The target is a universal stress protein from Actinomycetota.

Target sequence: MPFERILVAVDGSESSNRALAKALELASLTGAELHALAVEGPLPAYAATVGEVDEVKREKDAFFRRLASGVRARADAAGVPIAVDIRPGHAAELIVRVAAERGADLIVLGRRGHFLRDHLLGSTADRVTESADCPVMIVK

Starting nanobody, numbered sequentially along the chain: EVQLVESGGGLVQAGESLRLSCAASGSSISGLWVGWYRQPPGKQREGVAAINTDGKPNYAESVKGRFAISKANAKNTVYLQMNSLRPEDTAVYYCKVLVGDIFYWGQGTQVTVSS

All structures and outcomes here come from computational prediction, and none has been confirmed by experiment.

Round 1 puts Asp101Gly into the nanobody's CDR3, and the calculation disfavors it. The mutation removes a negative charge and loosens the backbone, but neither version settles into a reliable position on the target, so no contact can explain the result. The starting sequence remains the template, the best design so far and the one each new mutation is made on.

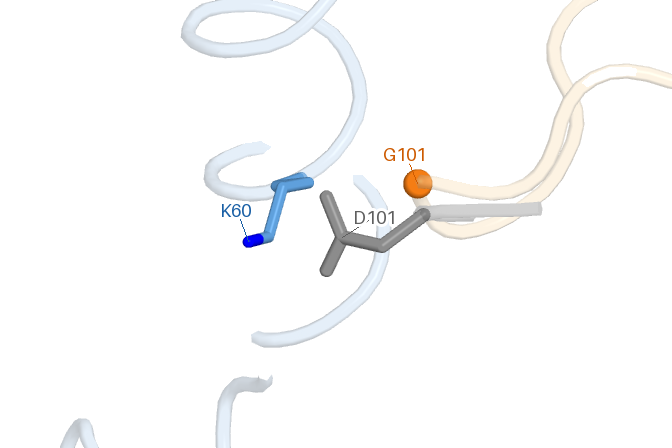
Asp101Gly near target Lys60, with the old binder laid onto the new pose; in the close-ups the old side chain is gray, the new one orange and target residues blue. Throughout, dashed lines are the polar contacts of just the one model drawn; the text counts only contacts that most of the models share.

Round 2 tries Phe103Val, also in CDR3, which is predicted to destabilize the complex. A broad aromatic ring becomes a short, branched side chain with less surface to bury. The placement is again uncertain before and after, so any structural explanation would be a guess. Phe103 stays.

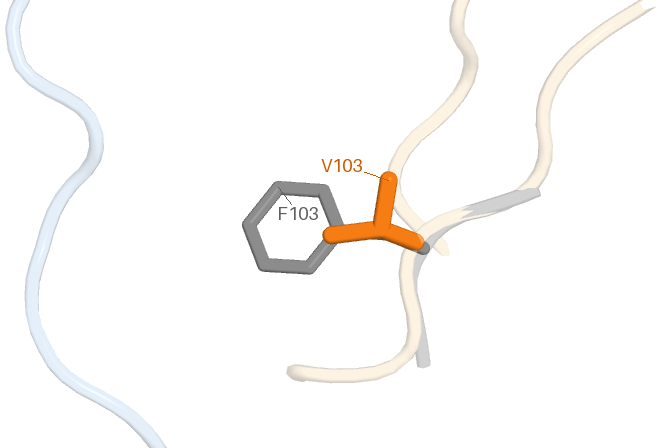
Phe103Val, with the old binder laid onto the new pose and no target residue near enough to draw.

In round 3, Lys96Arg in CDR3 is favored by the calculation. The nanobody now has a defined pose, in which Arg96 hydrogen bonds to the backbone of Gly31, in a target loop. Both side chains are positive, so the difference probably lies in reach and geometry: arginine's flat guanidinium group offers several donors to an exposed backbone carbonyl. Arg96 goes into the template.

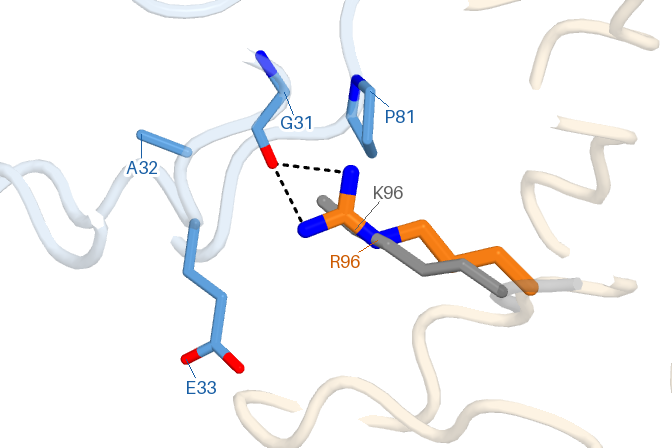
Lys96Arg beside target Gly31, Ala32, Glu33 and Pro81.

Round 4 makes Asn52Phe in CDR2, and it is predicted to destabilize the complex considerably. Asn52 rests against Asp76, on a target helix, and hydrogen bonds to its backbone. Phenylalanine cannot make that bond and needs more room, either of which could explain why the model no longer places the nanobody reliably. The template keeps Asn52.

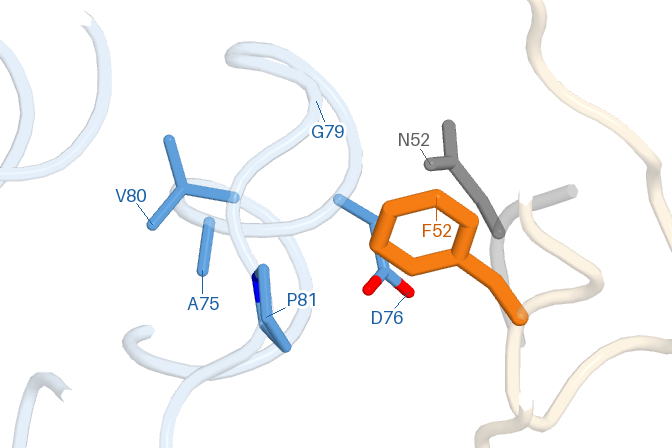
Asn52Phe with target Ala75, Asp76, Gly79, Val80 and Pro81.

Round 5 combines two CDR3 mutations, Leu98Ile and Phe103Gln, and the calculation strongly disfavors the pair. In the template, Leu98 lies against target Pro81, Ile82 and Ala83, while Phe103 covers target Glu33, His35 and Pro81. Together they form a hydrophobic patch around the proline. Isoleucine moves a branch closer to the backbone, and glutamine replaces the ring with a flexible polar group. The defined pose disappears, though this round cannot say which mutation is responsible. Neither is kept.

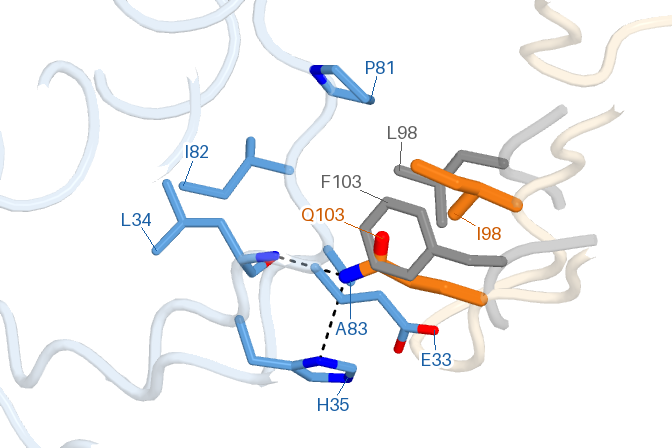
Leu98Ile and Phe103Gln facing target Glu33, Leu34, His35, Pro81, Ile82 and Ala83.

Round 6 tests Asp101Ser, which leaves the predicted stability essentially unchanged. The nanobody's Asp101 has mixed surroundings at this stage: it touches and forms a salt bridge with target Arg102, but also sits near the like charge of target Asp85. Serine gives up both the attraction and the repulsion and makes a backbone hydrogen bond with Arg102. These effects plausibly cancel, and the template retains Asp101.

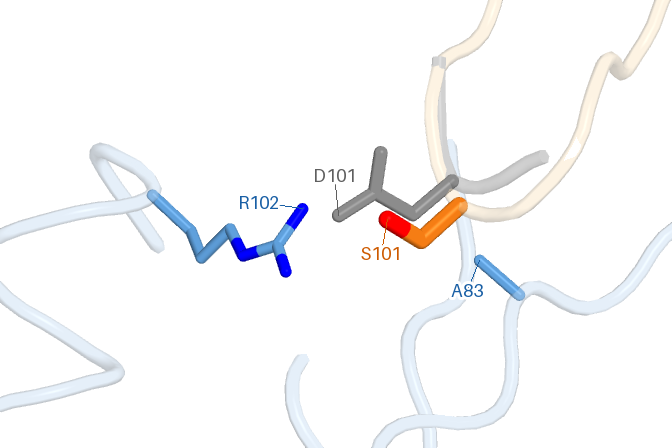
Asp101Ser near target Ala83 and Arg102.

In round 7, Phe103Ile is strongly disfavored by the calculation. The ring's contacts with target Glu33, His35 and Pro81 give way to an uncertain pose. Isoleucine is thoroughly hydrophobic, so hydrophobicity alone does not seem to be enough here. A broad, flat ring probably spans the target's strand and the neighboring proline in a way that a branched aliphatic group cannot. Phe103 is retained.

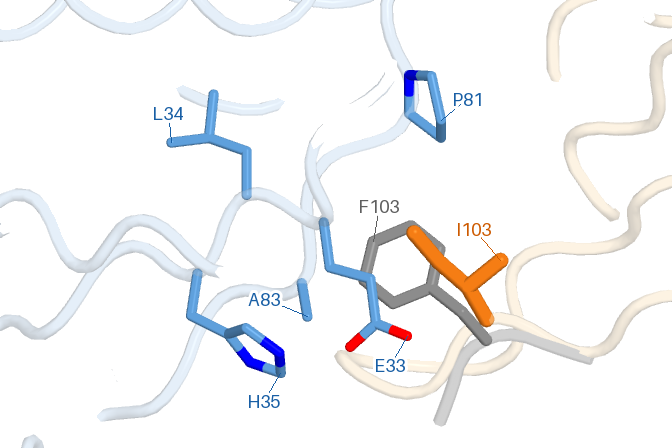
Phe103Ile with target Glu33, Leu34, His35, Pro81 and Ala83, the variant laid onto the earlier design's pose.

Round 8 pairs Trp33Val in CDR1 with Asn52Tyr in CDR2, a combination predicted to destabilize the complex. The nanobody's Trp33 normally leans on target Pro81, and valine offers much less surface for that. Tyrosine puts a large ring where Asn52 bonds to the backbone of target Asp76. No dependable pose remains. The result agrees with round 4 about aromatics at position 52, but it does not isolate the value of the tryptophan. Both mutations are dropped.

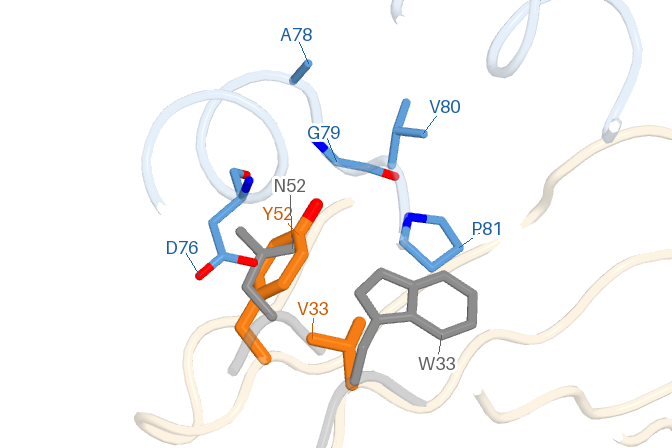
Trp33Val and Asn52Tyr with target Asp76, Ala78, Gly79, Val80 and Pro81, the variant laid onto the earlier design's pose.

Round 9 introduces Asn58Phe in CDR2, and it is predicted to stabilize the complex substantially. Asn58 only grazes target Gly79, whereas the phenyl ring lies across Ala77, Ala78 and Gly79, where the target's helix ends and turns into a loop. Alanine and glycine leave an accessible, fairly nonpolar surface, which likely suits a flat ring.

The neighbors adjust too. The nanobody's Trp33 gains contact with target Asp76 and Gly79, including a hydrogen bond to Asp76, while Asn52 loses its hold on that aspartate. Phe58 joins Arg96 in the template.

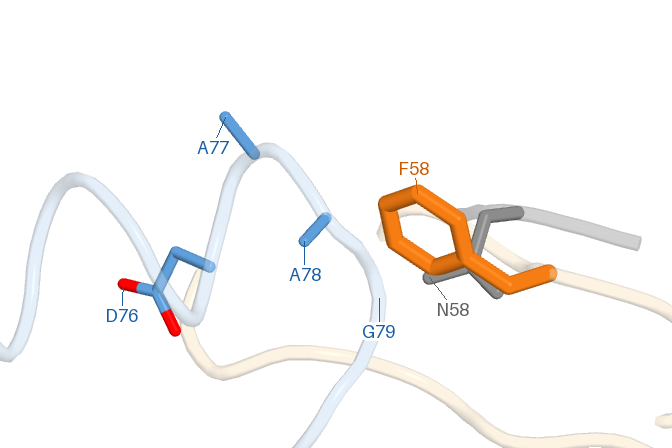
Asn58Phe beside target Asp76, Ala77, Ala78 and Gly79.

Round 10 brings Asp54Asn in CDR2 together with Gly100Asp in CDR3, and the calculation favors the result. The nanobody's Asp54 sits close to target Asp76, putting two negative charges side by side. Asparagine keeps the shape without the charge and only brushes Asp76. Meanwhile, Asn52 recovers its packing and its hydrogen bond to the Asp76 backbone, and the nanobody's Thr53 comes against the same residue.

In CDR3, position 100 has no consistent target contact as either glycine or aspartate, and Asp101 loses its salt bridge to target Arg102. Relief of repulsion is a reasonable reading of the gain, but neither mutation is tested alone, so the credit belongs to the pair. Both are carried forward.

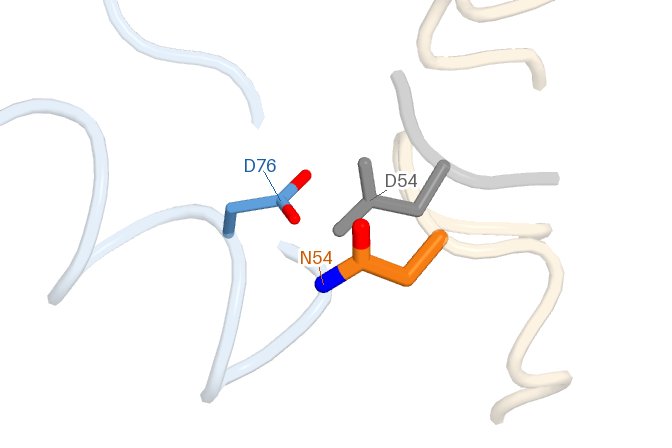
Asp54Asn next to target Asp76.

Round 11 applies the reversions Phe58Asn and Arg96Lys, which together are predicted to destabilize the complex sharply. Asn58 reduces the coverage of the target's helix end to a faint touch on Gly79. Lys96 skims target Gly31, Ala32, Glu33 and Pro81 without arginine's hydrogen bond. The framework residue Gln44 also loses its bond to the backbone of target Phe3 and its contact with Thr30. Separate parts of the interface thus appear to loosen at once, and the template keeps Phe58 and Arg96.

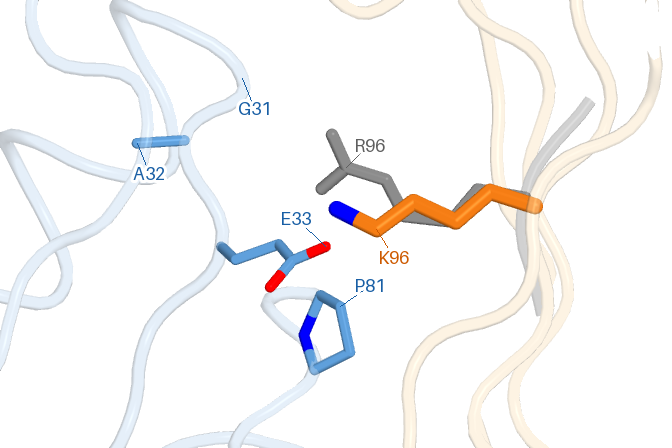
Arg96Lys beside target Gly31, Ala32, Glu33 and Pro81.

Round 12 combines Asn54Asp with Phe103Gly and is heavily disfavored by the calculation. The first mutation restores a negative charge near target Asp76. The second removes a ring that now touches target Glu33, Leu34, His35, Pro81 and Ile82. The model cannot settle on a pose for this variant. Both changes are plausible liabilities, their shares cannot be separated, and neither is adopted.

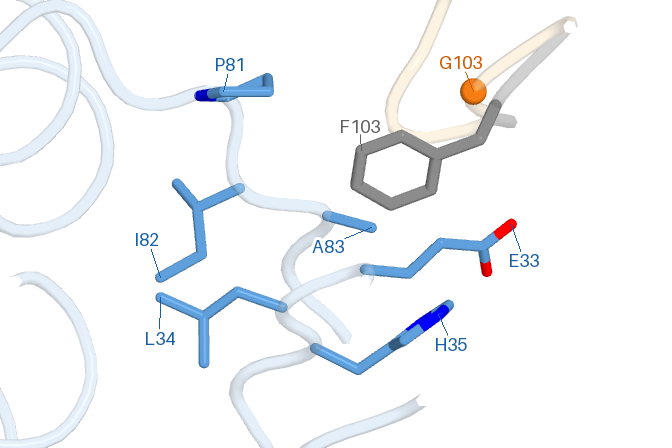
Phe103Gly with target Glu33, Leu34, His35, Pro81, Ile82 and Ala83, the variant laid onto the earlier design's pose.

In round 13, Pro57Leu in CDR2 is about neutral in the calculation. Neither proline nor leucine makes lasting contact with the target, despite sitting next to Phe58 in the sequence. A hydrogen bond appears elsewhere, between framework Arg45 and the backbone of target Gly31, without a clear predicted benefit. The template stays with Pro57.

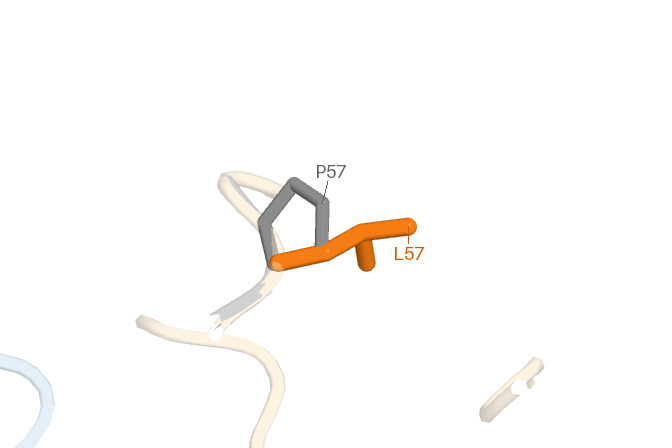
Pro57Leu, with no target residue near enough to draw.

Round 14 tries Phe103Thr, and the complex is predicted to be much less stable. This variant keeps a defined pose, so the losses can be traced. Threonine reaches only target Glu33, leaving Leu34, His35, Pro81 and Ile82 without the ring's cover. The nanobody's Leu98 loses contact with Ile82, and Arg96 trades its Gly31 hydrogen bond for contact with Pro81. Phe103 therefore seems to help position its neighbors as well as to bury surface. It stays in the template.

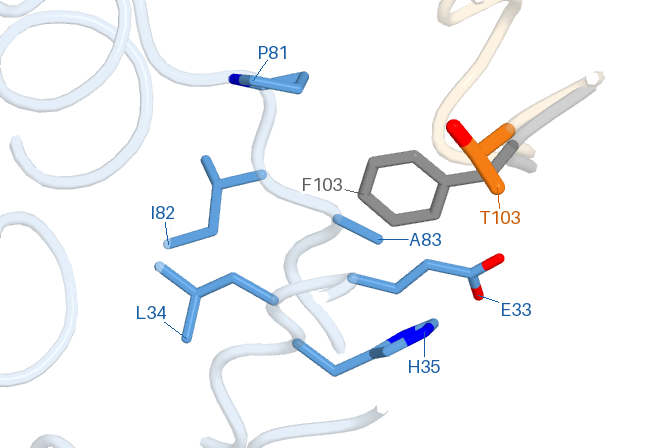
Phe103Thr facing target Glu33, Leu34, His35, Pro81, Ile82 and Ala83.

Round 15 makes two CDR2 mutations, Thr53Glu and Phe58Leu, and the calculation disfavors them. Thr53 fits against target Asp76 and hydrogen bonds to it, with its backbone taking part as well. Glutamate makes no stable contact, as might be expected of an acid offered to another acid, and Asn52 also lets go of Asp76. Leu58 still packs against target Gly79 but no longer against Ala77 or Ala78. Either loss could contribute, and both mutations are discarded.

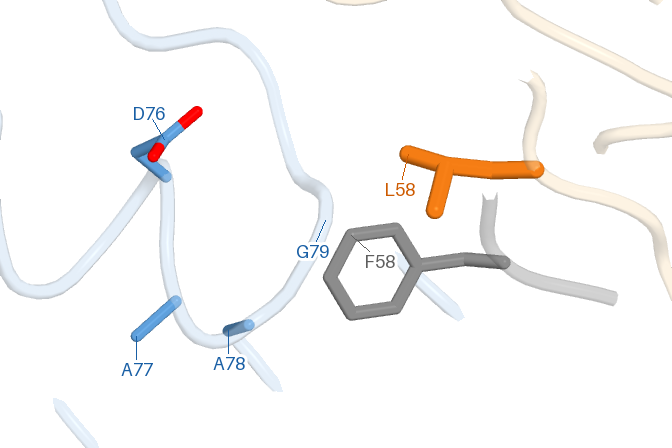
Phe58Leu beside target Asp76, Ala77, Ala78 and Gly79.

Round 16 joins Phe58Leu with Asp101Asn, a pair predicted to destabilize the complex markedly. Leucine makes only glancing contact with the target from Asp76 to Gly79. In the current template, Asp101 forms a salt bridge with target Arg72, rests on Ala83 and hydrogen bonds to the backbone of Val84. Asparagine preserves the latter two and adds a hydrogen bond to target Asp85, but cannot form the salt bridge.

Elsewhere, the nanobody's Arg96 gains contact with target Glu33, and Gln44 loses its bond to target Phe3. The charge at 101 may matter more than it did in round 6, when it had a different partner, but the change at 58 prevents a firm conclusion. The template is unchanged.

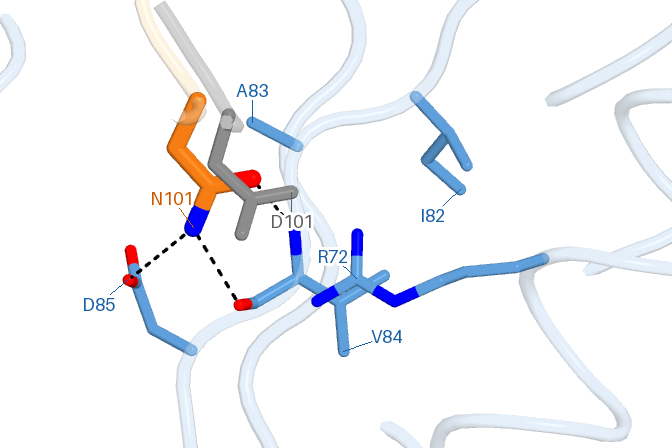
Asp101Asn with target Arg72, Ile82, Ala83, Val84 and Asp85.

Round 17 puts Arg96Ser and Leu98Pro into CDR3, and the calculation disfavors them by a wide margin. Serine, far shorter than arginine, loses the bond to target Gly31 and finds no regular partner. Proline keeps leucine's contact with target Pro81 but not with Ile82, and it constrains the backbone.

The loop appears to shift. The nanobody's Asp100 gains a main-chain hydrogen bond with target Val84, but Asp101 leaves Arg72 and Ala83 and ends up against the like-charged Asp85. Framework Gln44 also loses its packing against target Thr30. Neither mutation is kept.

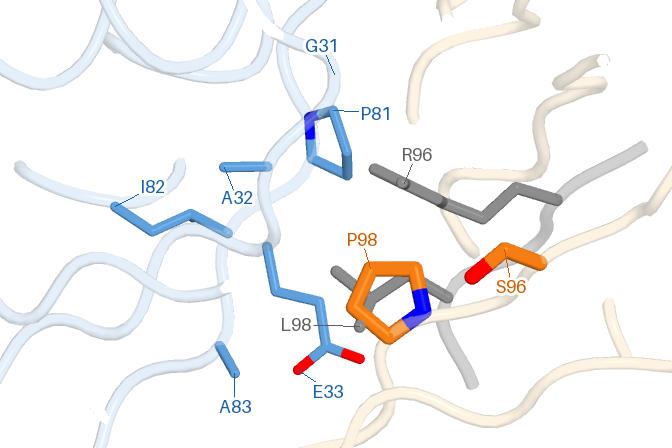
Arg96Ser and Leu98Pro with target Gly31, Ala32, Glu33, Pro81, Ile82 and Ala83.

Round 18 tests Phe58Asn alone, and it is predicted to destabilize the complex. The ring's coverage of target Ala77, Ala78 and Gly79 again shrinks to a light touch on Gly79. This isolates the value of Phe58 in the current template. The penalty is milder than in round 11, which suggests that losing Arg96 adds its own cost there. Phe58 stays.

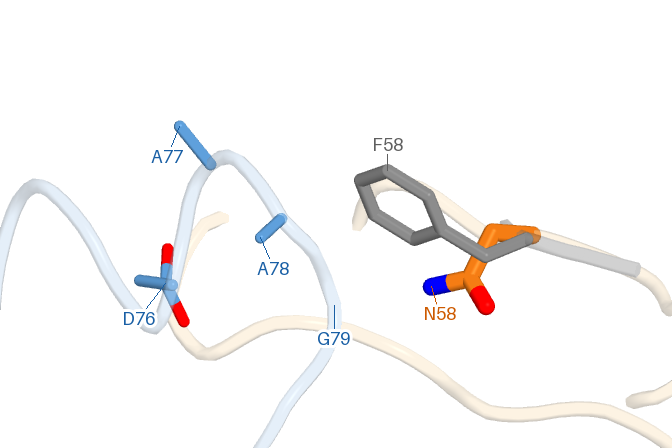
Phe58Asn beside target Asp76, Ala77, Ala78 and Gly79.

The best design overall is the template from round 10, carrying Asp54Asn, Asn58Phe, Lys96Arg and Gly100Asp. The calculation strongly favors it over the starting nanobody and models its interface with confidence.

Final sequence: EVQLVESGGGLVQAGESLRLSCAASGSSISGLWVGWYRQPPGKQREGVAAINTNGKPFYAESVKGRFAISKANAKNTVYLQMNSLRPEDTAVYYCRVLVDDIFYWGQGTQVTVSS

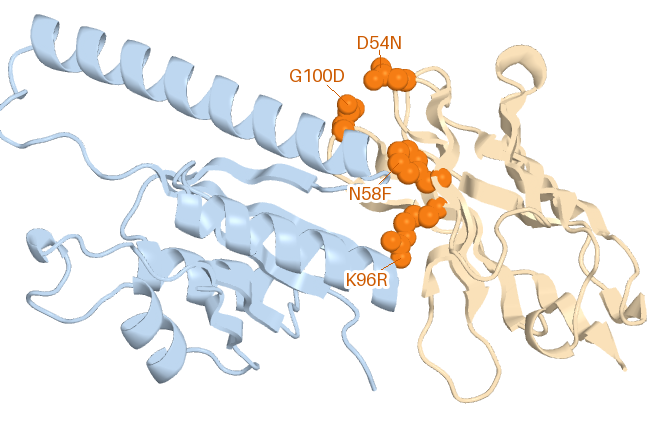
The whole final complex, with the target pale blue, the binder pale orange and the side chains that differ from the start shown as orange spheres.

Against this target, the predictions favor flat aromatic side chains at two places: the nanobody's Phe58 over the helix end at Ala77 to Gly79, and Phe103 across Glu33 to His35, Pro81 and Ile82. Every replacement tried for Phe103 is disfavored, alone or in a pair, including the hydrophobic ones. The nanobody's Trp33 and Leu98 complete the packing around target Pro81, although neither is tested alone.

Among polar contacts, the predictions favor arginine at 96 to reach the backbone of target Gly31, and small, neutral hydrogen-bonding residues around target Asp76, as with Asn52 and Thr53. In the final model, Asp101 pairs with target Arg72, while framework Tyr37, Gln44 and Trp105 extend the interface over target Gly31, Phe3, Thr30 and Glu33, though the individual worth of these contacts is not established. The calculations argue against a bulky ring at 52 and against giving up the ring at 58 or 103. With less certainty, because the evidence comes from paired mutations, they also argue against acidic residues facing target Asp76.